Engineer: The target is a DUF5615 domain-containing protein from Alphaproteobacteria.

Target sequence: MPKAATKLYLFLDNNVPDSIGRYLQRQGHSVQRQRFYIPADSPDPVVAMTALQARRILITQDKDFNSQRFQQDRFATLSRISLSGASVTLLPALKEHLALIEFKWSHGLQTKALRMIAFVKVGNVRFKA

Starting minibinder: SFEEIVEYLKEYYGDEATEEEVEEAAEFFLSLSLDELKELFSPILENDMYRTLYEMLIEERSR

Analyst: Every structure and outcome here is a computed prediction, not a laboratory measurement.

Engineer: The first design is E39W, in the binder's third helix. The glutamate lies against target M49 and forms a salt bridge with target R74. What does tryptophan do?

Analyst: It is predicted to weaken binding, so the starting sequence remains the running best. The mutant has no reliable placement on the target. A likely cost is the loss of the negative charge that pairs with the arginine.

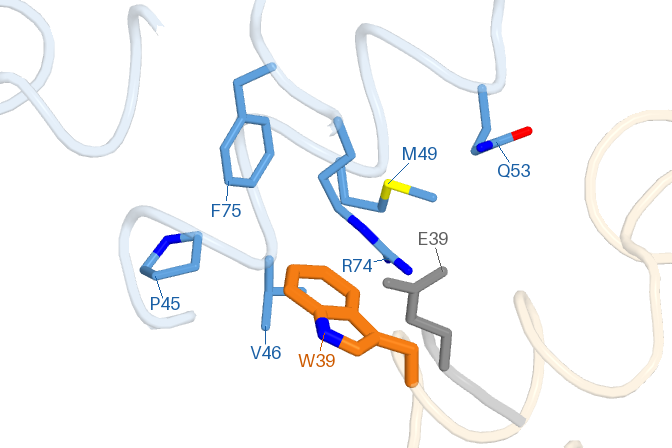
Binder mutation E39W, with the old side chain gray, the new one orange, and target residues including M49, Q53 and R74 blue. Dashes in these pictures mark polar contacts in a single prediction; some don't hold up in repeat predictions, and the text doesn't count them.

Engineer: What about E60D, in the fourth helix? That glutamate has no lasting contact with the target.

Analyst: Predicted binding is about the same, and the mutation is not kept. Aspartate makes no steady contact either, and it preserves the charge.

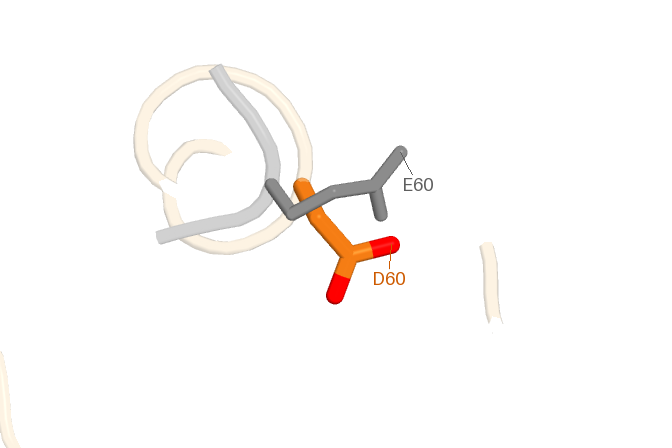
Binder mutation E60D, with no target residue near enough to draw.

Engineer: Next is A17I, in a binder loop where alanine touches target F36.

Analyst: This is predicted to strengthen binding greatly, and it becomes the running best. Isoleucine meets the same target residue. Its larger, branched hydrocarbon side chain probably covers the aromatic ring more fully than a methyl group can.

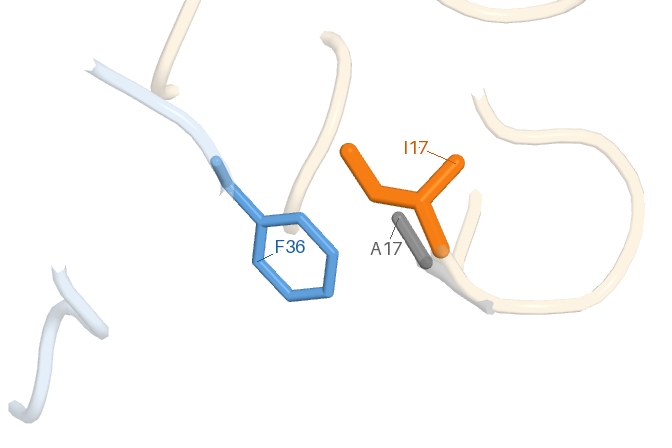
Binder mutation A17I beside target F36.

Engineer: And E16L with I17Y in that loop? Binder E16 only grazes target F36, while binder I17 rests against it.

Analyst: The pair is predicted to weaken binding sharply and is dropped. No dependable bound arrangement emerges. Tyrosine may be too bulky for the space beside target F36, but exchanging the neighboring charge for leucine could also matter.

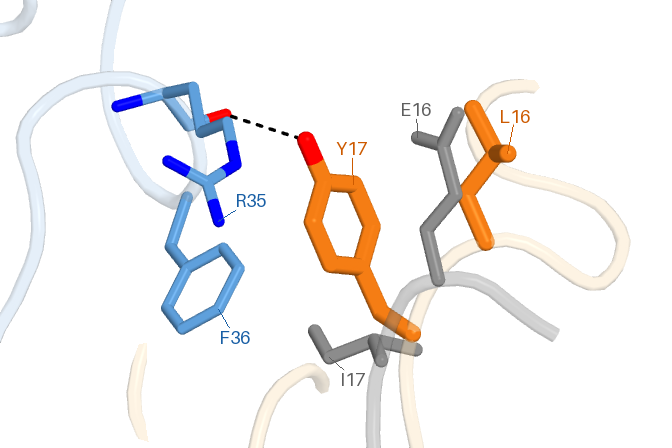
Binder mutations I17Y and E16L near target R35 and F36.

Engineer: How does F29D with I44Y fare? Binder F29, in the second helix, contacts target Y37, and binder I44, in a loop, contacts target P39.

Analyst: Binding is predicted to weaken, so neither is kept. The aspartate has no steady partner, while the tyrosine touches target P39 and V46 and hydrogen-bonds to target S42. Elsewhere, binder L40 shifts from target T50 to I38, binder Y13 stops packing against target R35, and binder E36 trades its backbone hydrogen bond to target Q53 for packing. Either the lost aromatic contact or the bulkier loop could be unsettling the fit.

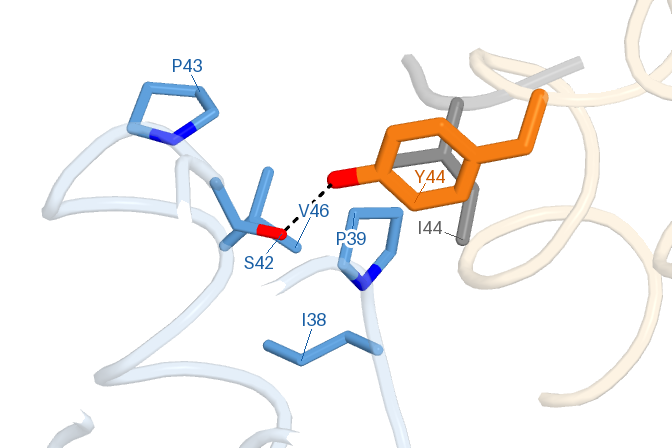
Binder mutation I44Y among target residues including P39, S42 and V46.

Engineer: Then comes F29Y with E36D. Binder F29 sits against target Y37, and binder E36, in the third helix, has that backbone hydrogen bond to target Q53.

Analyst: Together they leave predicted binding essentially unchanged, and the running best stands. Tyrosine keeps the packing and adds a hydrogen bond to the backbone of target Y37, while aspartate retains the bond to target Q53. Both changes seem tolerated because the ring and backbone contacts survive.

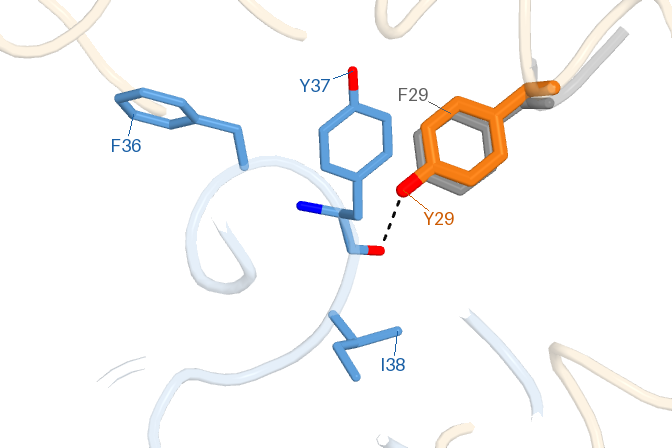
Binder mutation F29Y beside target F36, Y37 and I38.

Engineer: What happens with I17V, at the loop position resting on target F36?

Analyst: It is predicted to weaken binding severely, so isoleucine stays. The binder can no longer be placed with confidence, although valine is only a carbon smaller. Since alanine is also much poorer, isoleucine's reach and shape seem to matter beyond hydrophobicity alone.

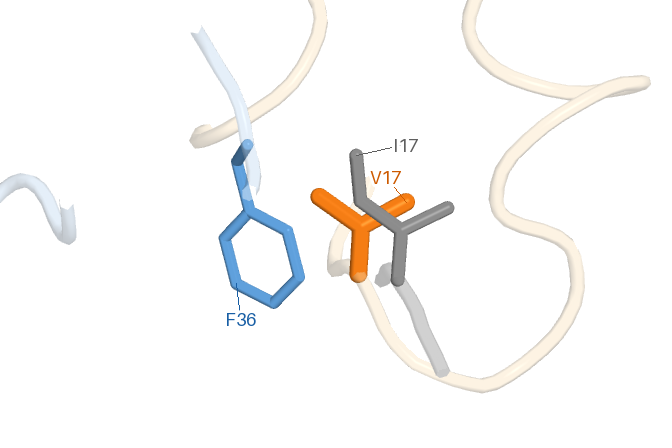
Binder mutation I17V next to target F36.

Engineer: Now Y50F, in the fourth helix. The tyrosine lies across target Y37, I38 and P39.

Analyst: Removing the hydroxyl is predicted to strengthen binding, and Y50F joins A17I in the running best. Phenylalanine keeps the same partners, and binder N47 now touches target P39. This largely nonpolar patch may prefer a plain ring, because burying a hydroxyl without a good partner is costly.

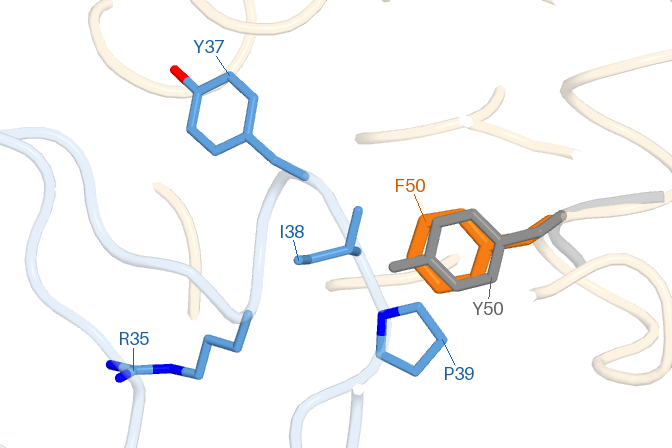
Binder mutation Y50F with target R35, Y37, I38 and P39.

Engineer: What of V22A in the second helix with I58L in the fourth? Neither original residue is in regular contact with the target.

Analyst: The combination is predicted to strengthen binding, and both are carried forward. Neither new residue engages the target steadily, and binder L32 loses its contact with target Q53, so the contacts don't explain the gain. The helices may settle differently, but neither mutation can be credited alone.

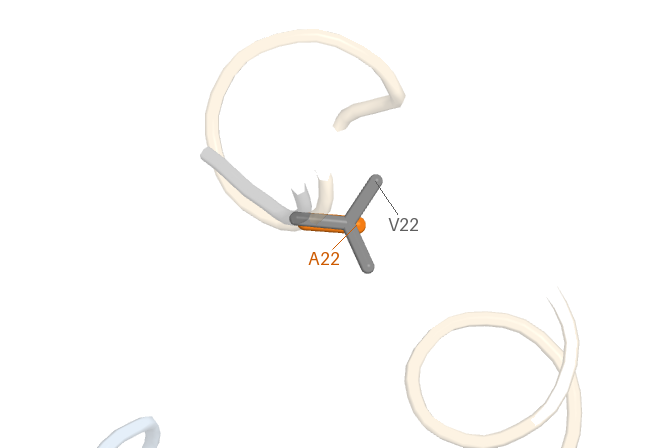
Binder mutation V22A, with no target residue within drawing range.

Engineer: How does E39W do on this running best? Binder E39 still touches target M49 and pairs with target R74.

Analyst: Again it is predicted to weaken binding, and glutamate stays. This time the tryptophan is modelled against target M49, Q53 and R74, but the salt bridge is gone, as is binder E36's backbone hydrogen bond to target Q53. Broader packing apparently fails to repay those polar interactions.

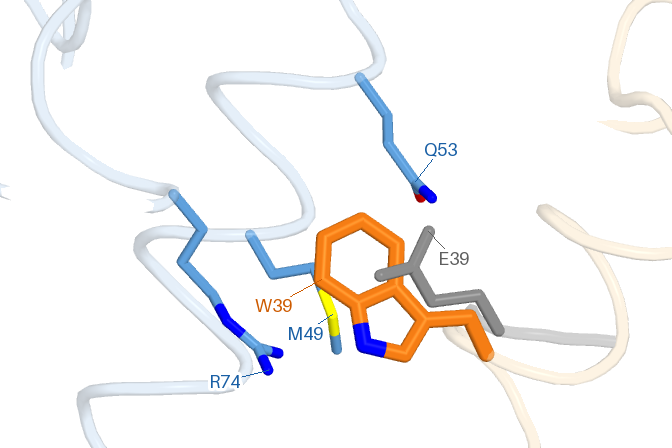
Binder mutation E39W alongside target M49, Q53 and R74.

Engineer: And L58M, where the fourth-helix leucine has no stable target partner?

Analyst: Binding is expected to stay level, so leucine remains. Methionine finds no stable partner either, and one medium-sized hydrophobic residue probably serves as well as the other.

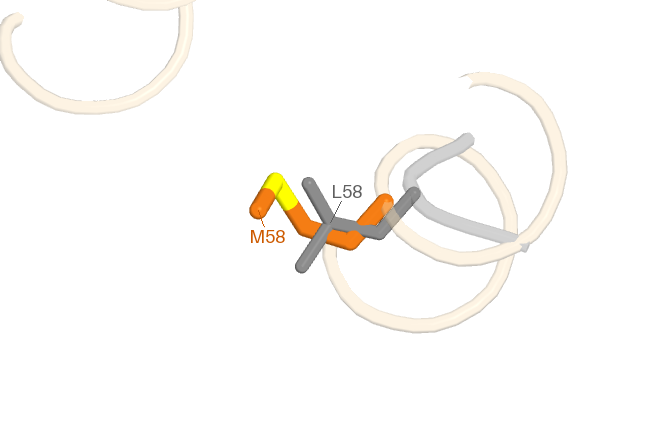
Binder mutation L58M, with no target residue close enough to show.

Engineer: R63Q changes the binder's C-terminal residue, which has no persistent target contact. What follows?

Analyst: No appreciable change in binding is predicted, and arginine is retained. Glutamine is similarly unengaged, suggesting that this side chain's charge matters little to the interface.

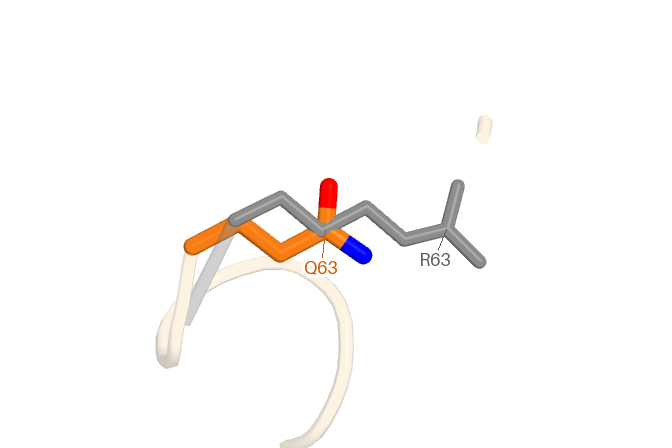
Binder mutation R63Q, with no target residue near enough to appear.

Engineer: Next is E24D, in the second helix. In the running best, this glutamate packs against and hydrogen-bonds to target Q32, and forms a salt bridge with target R56.

Analyst: Predicted binding holds roughly steady, and the running best is unchanged. The shorter aspartate gives up those contacts and only brushes target Y37. Binder E21 also loses its salt bridge with target R33, while binder A25 gains a backbone hydrogen bond to target Y37. That bond may compensate, or the lost polar contacts may contribute little.

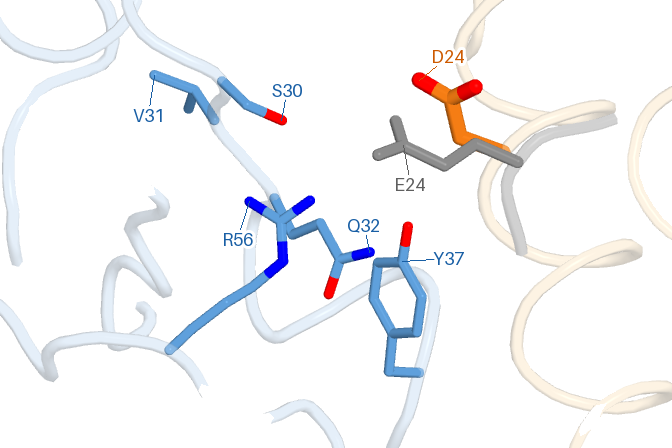
Binder mutation E24D near target residues including Q32, Y37 and R56.

Engineer: What about E24Q with F50L? Binder E24 engages target Q32 and R56, and binder F50 covers target Y37, I38 and P39.

Analyst: This design is predicted to weaken binding greatly and is set aside. It yields no trustworthy complex to inspect. Leucine may cover the patch less well than a flat ring, but glutamine also removes a charge that aspartate preserves, so the cause is unresolved.

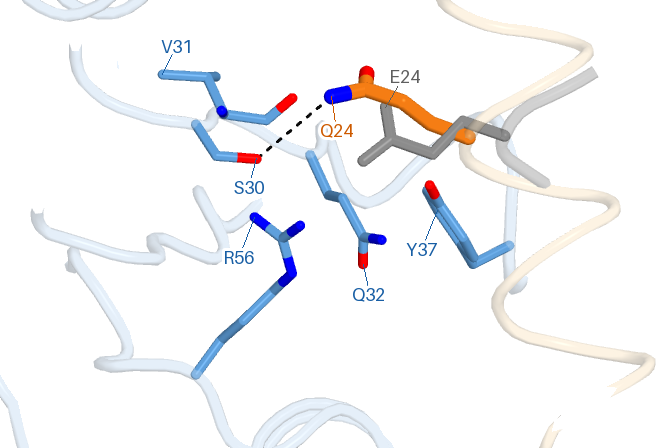
Binder mutation E24Q with target residues including Q32, Y37 and R56.

Engineer: How does I44Y do by itself? The loop isoleucine now contacts target I38 and P39.

Analyst: Binding is predicted to weaken markedly, so isoleucine is kept. Tyrosine retains those partners, reaches target V46 and hydrogen-bonds to target S42, and binder L40 gains target I38. However, binder P43 loses target V46, binder N47 loses target P39, and binder F50 loses target Y37. The ring seems to make its contacts at its neighbors' expense.

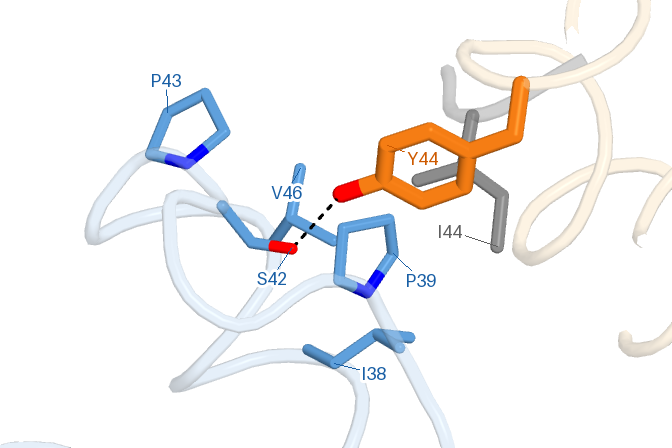
Binder mutation I44Y amid target residues including I38, P39, S42 and V46.

Engineer: And I44F, replacing the same isoleucine against target I38 and P39?

Analyst: Phenylalanine is also predicted to weaken binding greatly and is not adopted. It keeps those contacts and adds target V46, which binder P43 again loses. The hydrogen bonds from binder E24 to target Q32 and from binder E36 to target Q53 disappear too. With both rings faring poorly, aromatic bulk is a likelier problem than tyrosine's hydroxyl.

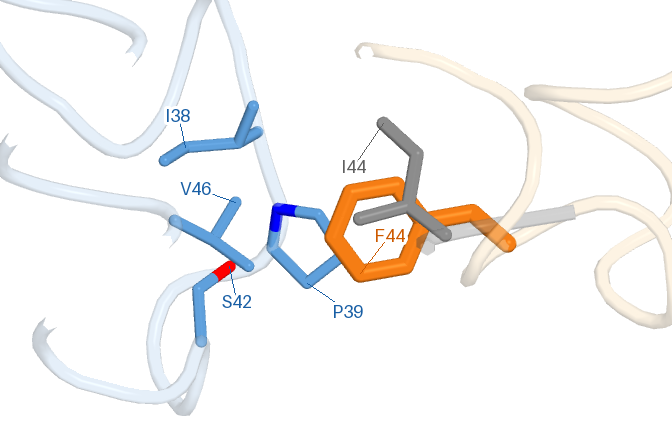
Binder mutation I44F beside target I38, P39, S42 and V46.

Engineer: Which design is best overall?

Analyst: The one carrying A17I, V22A, Y50F and I58L. It has a confidently modelled interface and is predicted to bind far more strongly than the start.

Final sequence: SFEEIVEYLKEYYGDEITEEEAEEAAEFFLSLSLDELKELFSPILENDMFRTLYEMLLEERSR

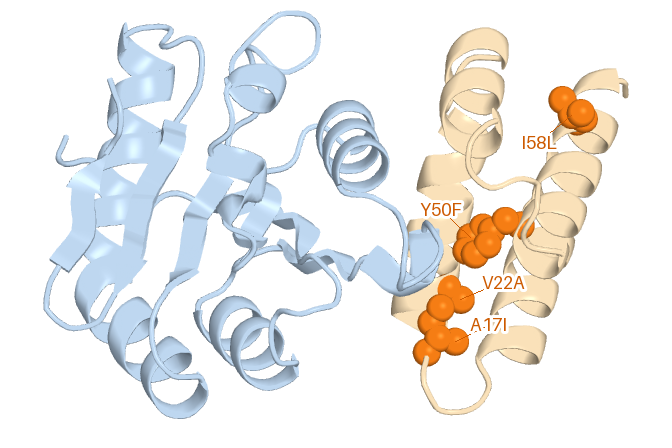
The final complex, with the target pale blue, the binder pale orange, and the side chains changed by A17I, V22A, Y50F and I58L as orange spheres.

Engineer: What does this target want from a binder?

Analyst: The predictions favor closely fitted hydrophobic side chains along target F36 to P39. On the binder, that means isoleucine at 17 against target F36, phenylalanine at 50 across target Y37 to P39, and isoleucine at 44 against target I38 and P39. Binder position 29 appears to accept phenylalanine or tyrosine. Binder Y13, F28, L40 and P43 also line the interface, though their preferences are untested.

Among polar contacts, the predictions favor glutamate over tryptophan at binder 39, opposite target R74, while binder 24 accepts either acidic residue. Away from the interface, they favor binder A22 and L58 as a pair. They argue against shrinking binder I17, against the combinations E16L with I17Y, F29D with I44Y and E24Q with F50L, and against aromatic rings at binder 44, where added contacts come with losses elsewhere.